# Minibinder variants against Streptomyces restriction endonuclease subunit S

Target, restriction endonuclease subunit S from Streptomyces: MGETMTADVPARPLIPQPSPTVSALRQAVGKIMPASLPAFARELEQAVDEAMDPARQVAEFGPLWRFTTRWAVYVQIQRQPQVAARFRELEDLAAELDDREQIFTVTSELGHILDDAFEAIGLRKP

Starting minibinder: MDELEEMVEEIIENSNEPEEVSDLAKILEEKGYDIIEIIASVIKVLKRLGIDSILFIISFLQYL

Co-folded model of the target and the binder:
Amino acid sequence: MGETMTADVPARPLIPQPSPTVSALRQAVGKIMPASLPAFARELEQAVDEAMDPARQVAEFGPLWRFTTRWAVYVQIQRQPQVAARFRELEDLAAELDDREQIFTVTSELGHILDDAFEAIGLRKP
Amino acid sequence: MDELEEMVEEIIENSNEPEEVSDLAKILEEKGYDIIEIIASVIKVLKRLGIDSILFIISFLQYL
């Protein structure tokens, strides 16, 4: 017996969420968002350069942790086509709306999508 | 609001790194804008400039 009547067309994630390593994230981006690989490569190079420059690096988290977290969140959203599409719809609405209450509602939903993605990847550091 | 968008666009166009843009919210909140106004303006500017907004917004919110 089916539990959901509307699940005839599965809206399944394109890939499982990768581990938050550079190699797994690169592989995932290449599979689901290959157009983003140049940005991935550029930002990785920047993060490595920052991590290796002691004059610029004092961070508790480090630039590589910020890089992997950011791209892990990106993949978490993009691997779910329905979530990615909703995020884009909300962005379009935010750019078109003039009413403060409507803008507040839209930006709040964007924030919830991001919060859910952060929770799903489990990378928060106390 | 038009003034906020101009400030956001100037900061984004003059930034060379995503982390410099991550300070955007802090700068604008110190000027008295609330976070909702800032986020909406950032999205409008990013779409006008053709910048991938999802990666930018992730960086932006990591700062907060």
């Amino acid at each position: 017996m089916g539990e959901t009547m509307t699940a005839d067309v599965p809206a399944r994630p394109l890939i499982p969420q990768p581990s938050p390593t550079v190699s797994a994230l690169r592989q995932a981006v290449g599979k689901i968002m290959p157009a983003s690989l140049p940005a991935f490569a550029r930002e990785l190079e920047q993060a490595v350069d920052e991590a290796m420059d002691p004059a610029r690096q004092v961070a508790e988290f480090g630039p590589l942790w910020r890089f992997t977290t950011r791209w892990a969140v990106y993949v978490q959203i993009q691997r779910q086509p329905q979530v990615a599409a909703r995020f884009r719809e909300l962005e379009d609405l935010a750019a078109e709306l003039d009413d403060r209450e409507q803008i507040f509602t839209v930006t709040s939903e964007l924030g919830h999508i991001l919060d859910d993605a952060f929770e799903a990847i489990g990378l928060r550091k106390p | 609001m038009d003034e906020l968008e101009e400030m956001v666009e100037e900061i984004i166009e003059n930034s060379n790194e995503p982390e410099e843009v991550s300070d955007l919210a802090k700068i604008l909140e110190e000027k008295g804008y609330d976070i909702i106004e800032i986020i909406a303006s950032v999205i409008k500017v990013l779409k006008r400039l053709g910048i991938d907004s999802i990666l930018f917004i992730i960086s932006f919110l990591q700062y907060l």

All structures and binding outcomes here were predicted computationally, and none was measured in an assay.

## E19D, K44G and S53M

The E19D, K44G, S53M variant was predicted to bind less tightly than the starting binder, which remained the working design. Originally, binder E19 sat near the target's like-charged E50, K44 rested against target A95, and S53 hydrogen-bonded to target E91. Methionine cannot donate that bond and glycine can loosen a helix, but the variant could not be placed reliably, leaving both explanations tentative.

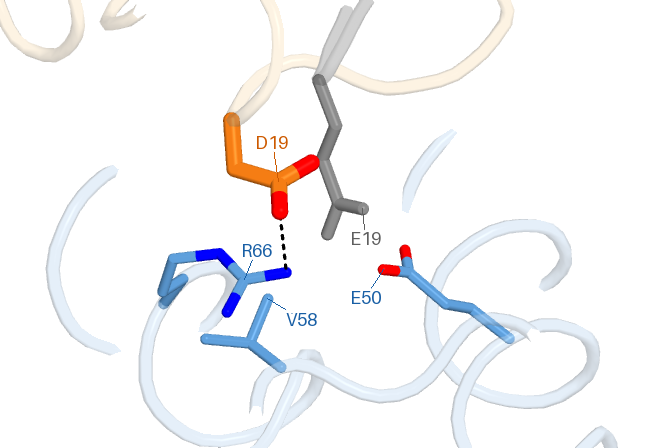
E19D near target E50, V58 and R66, with the old side chain gray, the new one orange and target residues blue. Dashes in these pictures mark polar contacts in a single prediction; the text counts only contacts that most of the models share.

## E17K, I36A and S59H

With E17K, I36A and S59H, predicted binding stayed about level, and the replacements were not kept. In a binder loop, K17 met the target's similarly positive R56. In helix 3, the smaller A36 kept target F104 but lost I103. In helix 4, H59 still lay against target R70, without serine's hydrogen bond.

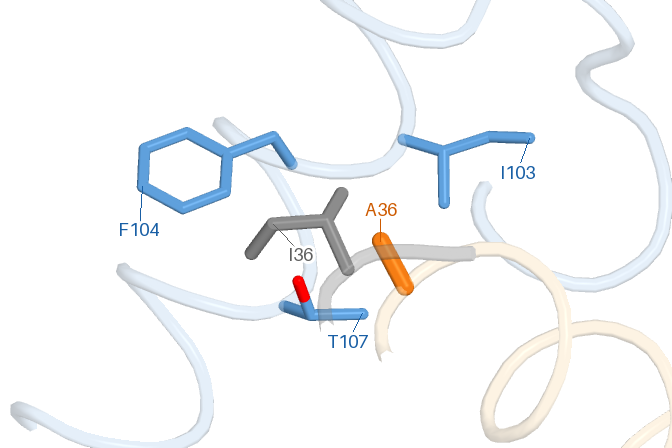
I36A beside target I103, F104 and T107.

## E17Y and S59D

E17Y and S59D were predicted to be roughly neutral, leaving the working design unchanged. Binder Y17 only grazed target R42, while D59 exchanged serine's hydrogen bond to target R70 for a salt bridge. The charge pairing brought no evident net gain.

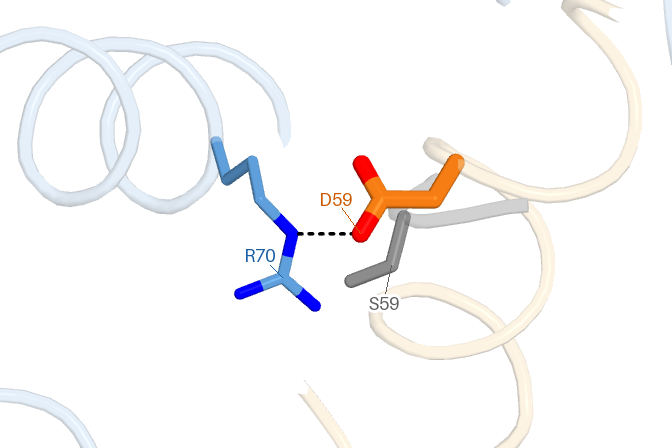
S59D beside target R70.

## L55W and I58T

Predicted affinity fell after L55W and I58T, and both were dropped. Binder L55 had lain against target W71 and Y74, and I58 against target R70, V73, Y74 and L114. No dependable complex emerged. Tryptophan may have been too bulky, or threonine too polar, for this largely hydrophobic patch.

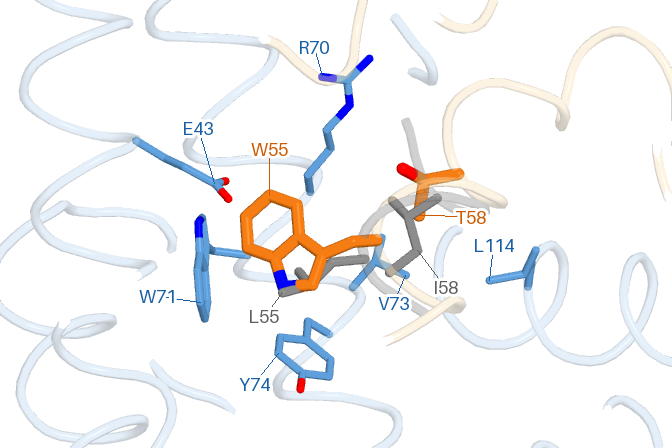
L55W and I58T among target R70, W71, V73, Y74 and L114.

## I36A and I54L

I36A and I54L strengthened modelled binding, and this variant became the working design. Binder L54 kept isoleucine's contacts with target Y74, I77 and F87 and also reached Q78, while A36 again gave up target I103. Elsewhere, binder Q62 gained a hydrogen bond to the backbone of target R66, and K47 met target A95. Leucine's different branching may have fitted better, although neither replacement was tested alone.

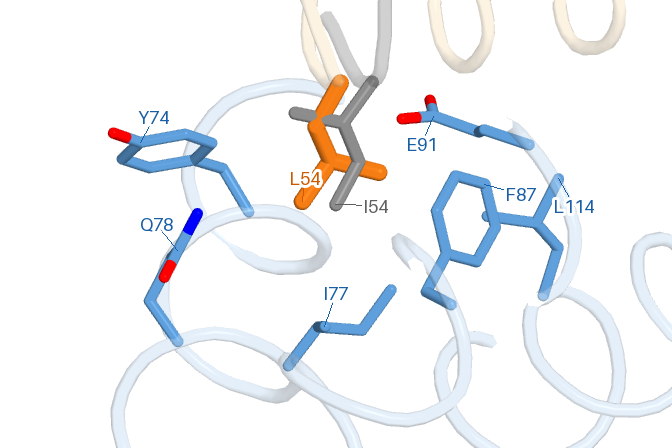
I54L among target Y74, I77, Q78 and F87.

## E37K, L55E and L61I

Carrying E37K, L55E and L61I, the binder was impaired in predicted binding, so the working design stood. Reversing the charge at binder position 37 removed its salt bridge with target R100. E55 hydrogen-bonded to target Y74 but brought negative charge near target E43. Either charge change could have hurt. Binder I61 kept target L114, while L54 lost target I77.

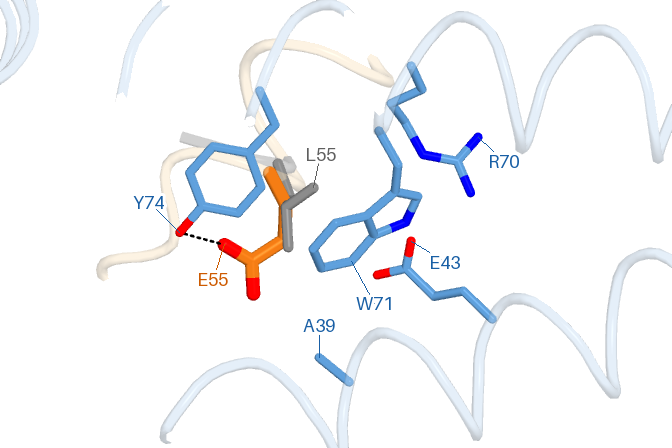
L55E near target E43, R70, W71 and Y74.

## L55M and S59H

The L55M, S59H variant was predicted to bind about as tightly as the working design and was not adopted. Binder M55 covered target R70, W71 and Y74 as leucine had, suggesting that a flexible hydrophobic chain could substitute. H59 hydrogen-bonded to target E43 as well as R70, without apparent benefit.

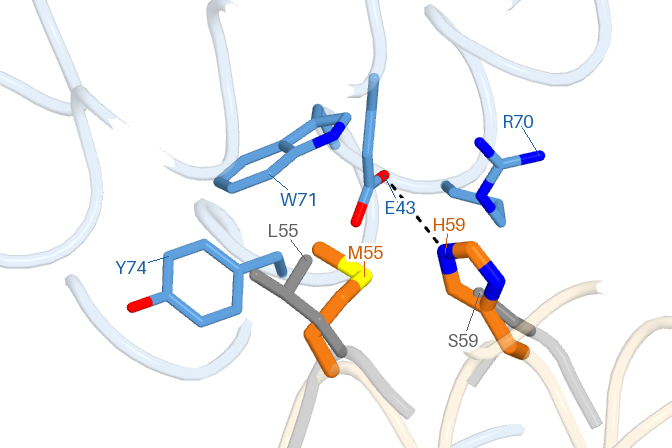
L55M and S59H beside target E43, R70, W71 and Y74.

## D34W and K47D

With D34W and K47D, computed binding went down, and neither was kept. Binder K47 had formed a salt bridge with target D92 and touched A95. Aspartate lost both and set like charges together, a plausible cause of the decline. In the loop, binder W34 merely brushed target R100 and F104.

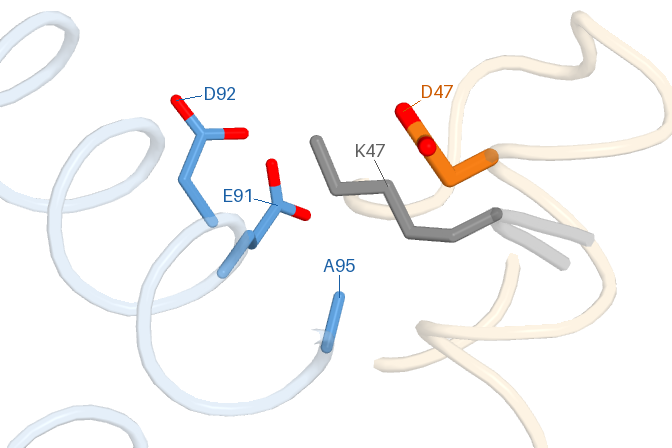
K47D near target E91, D92 and A95.

## L55A and I58V

L55A and I58V were predicted to be detrimental and were discarded. Binder A55 no longer reached target W71 or Y74, and V58 traded target Y74 for F118. Binder Q62 lost its hydrogen bond to target R66, although E19 gained a salt bridge there. The shorter side chains probably left the target's aromatic surface poorly covered.

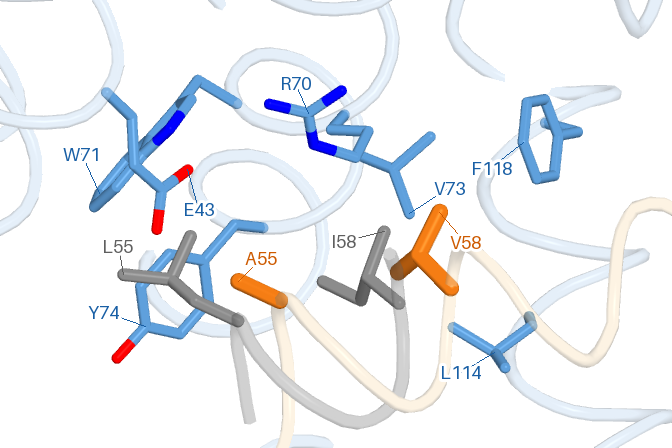
L55A and I58V among target W71, V73, Y74 and F118.

## L54F and I58F

Modelled affinity was reduced after L54F and I58F, so the working design stayed. Despite their size, binder F54 lost target Q78, and F58 exchanged target Y74 for L114. The bond from binder Q62 to target R66 again disappeared. Rigid rings may have altered how helix 4 was seated.

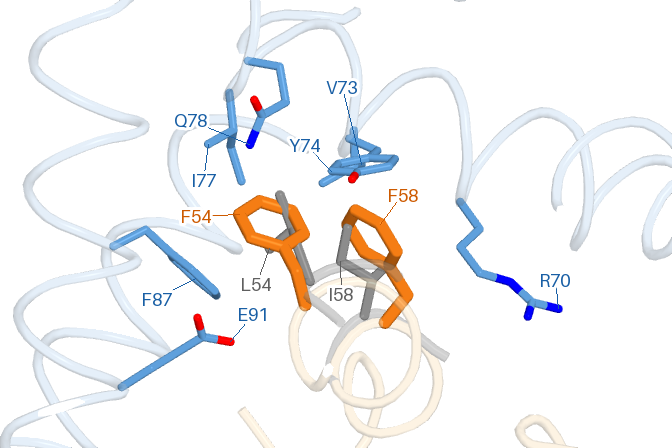
L54F and I58F among target V73, Y74, I77, Q78 and F87.

## L54V and L55F

L54V and L55F weakened predicted binding and were dropped. The binder's leucines had covered the surface around target W71, Y74, I77 and F87. Valine may have been too short or phenylalanine too bulky, but the variant's placement was too uncertain to tell.

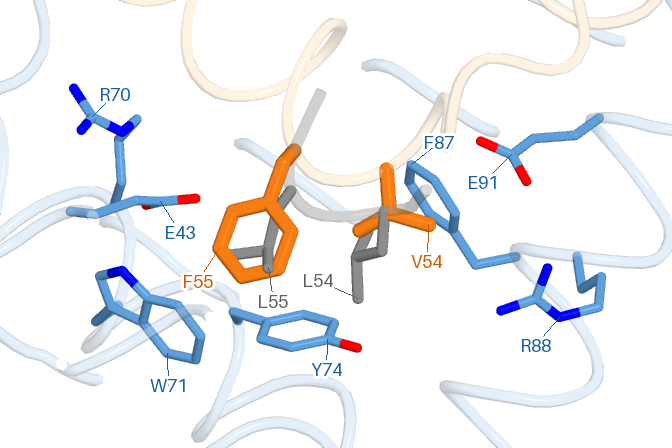
L54V and L55F near target W71, Y74 and F87.

## I39W, I43L and D52Y

Carrying I39W, I43L and D52Y, the binder was greatly impaired in predicted binding, and the variant was set aside. Binder I39 had touched target T107 and I43 target E91, whereas D52 had no lasting partner. Tryptophan might have crowded helix 3 against the target, but without a trustworthy complex the cause remained unresolved.

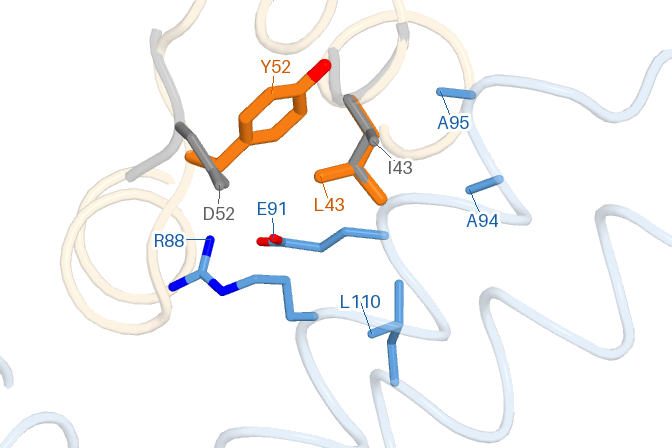
I43L and D52Y, laid onto the earlier design's pose, near target R88, E91, A94 and L110.

## A36G and L55M

The A36G, L55M variant was expected to bind about as tightly as the working design, which was retained. Binder G36 lost target F104 and only skimmed I103 and T107, while M55 again preserved leucine's contacts. This suggested that alanine's contact with F104 contributed little.

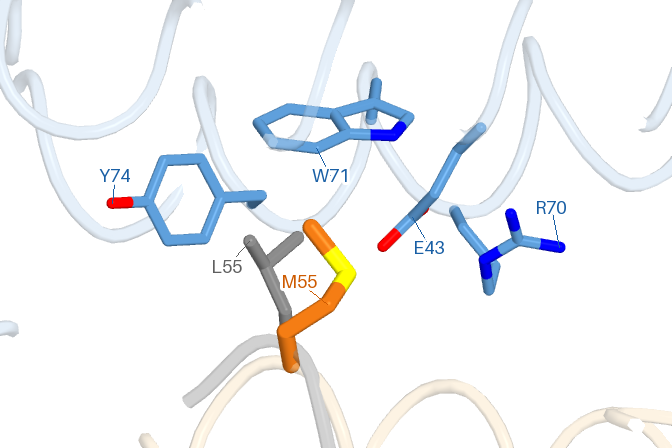
L55M beside target R70, W71 and Y74.

## A36L and Q62D

With A36L and Q62D, predicted binding declined, and both were rejected. Binder L36 touched target F104 just as alanine had. Q62 had lain against target R66 and T69 and bonded to the R66 backbone, but the shorter D62 made no persistent contact. That loss offered the likelier explanation, despite a new salt bridge from binder E19 to R66.

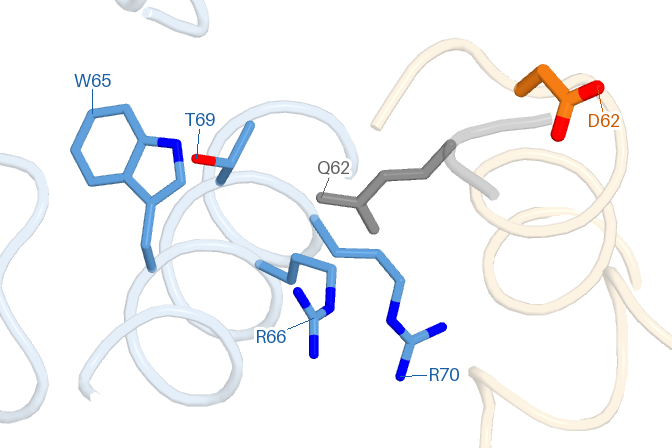
Q62D near target W65, R66, T69 and R70.

## L55V, L61H and Y63E

L55V, L61H and Y63E were predicted to be highly beneficial, and all entered the working design. Where binder L61 had met only target L114, H61 also reached G111 and F118 and hydrogen-bonded to D115. V55 kept target W71 and Y74 but released R70, and binder E19 gained salt bridges with target R66 and R70. Position 63 had no stable partner before or after. Histidine's polar ring plausibly suited this mixed hydrophobic and acidic site, but its contribution was not isolated.

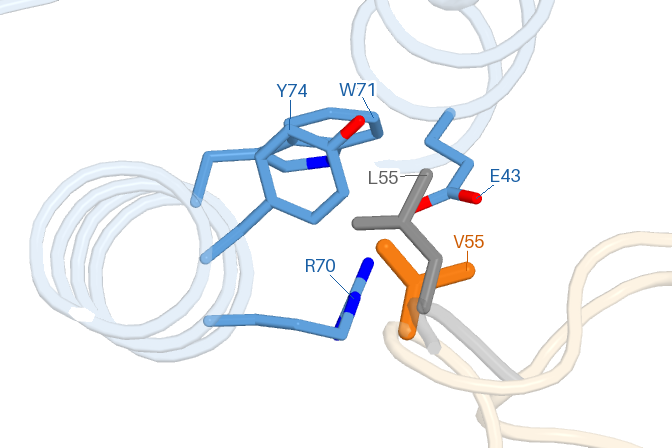
L55V beside target E43, R70, W71 and Y74.

## E17K and K47G

Predicted affinity dropped sharply after E17K and K47G, and neither was carried forward. Binder E17 had sat near the like-charged target E43, while K17 made only glancing contact with target Q46 and E50. G47 lost the salt bridge to target D92, and binder E19 lost its bridge to target R66. Since E17K had appeared earlier in a neutral variant, suspicion fell on K47G, which may also have destabilized helix 3.

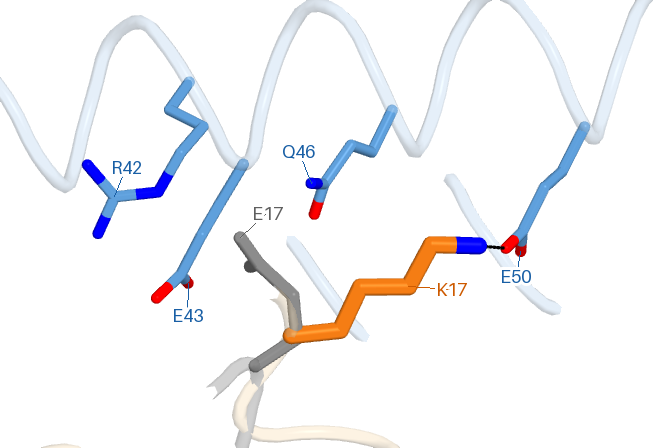
E17K near target R42, E43, Q46 and E50.

## I36A, I54L, L55V, L61H and Y63E together

The best design carried these replacements and was predicted to bind far better than the starting binder, with a confidently modelled interface.

Final sequence: MDELEEMVEEIIENSNEPEEVSDLAKILEEKGYDIAEIIASVIKVLKRLGIDSLVFIISFHQEL

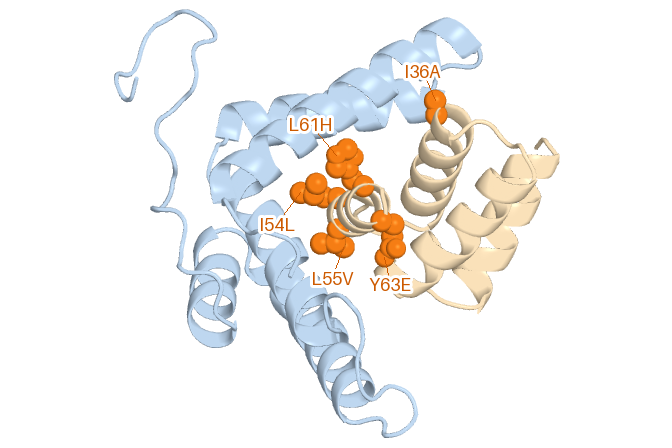
The whole final complex, with the target pale blue, the binder pale orange and side chains differing from the start as orange spheres.

The predictions favored a binder whose helix 4 laid medium-sized aliphatic side chains across target W71, V73, Y74, I77 and F87: leucine at 54, valine, leucine or methionine at 55, and isoleucine at 58. Further along, they favored histidine at 61, near target D115 and F118, and glutamine at 62, reaching the backbone of target R66. Complementary charges surrounded this core, with binder K47 facing target D92, E37 facing target R100, and E19 facing target R66 and R70. Binder position 36 tolerated small residues, and 59 accepted several polar ones.

Because replacements came in groups, individual preferences remained inferences. With that caution, the predictions favored avoiding aromatic rings at binder positions 54, 55 and 58, smaller residues at 54 or 58, alanine or glutamate at 55, aspartate at 62, and any replacement that broke the salt bridges at 37 or 47.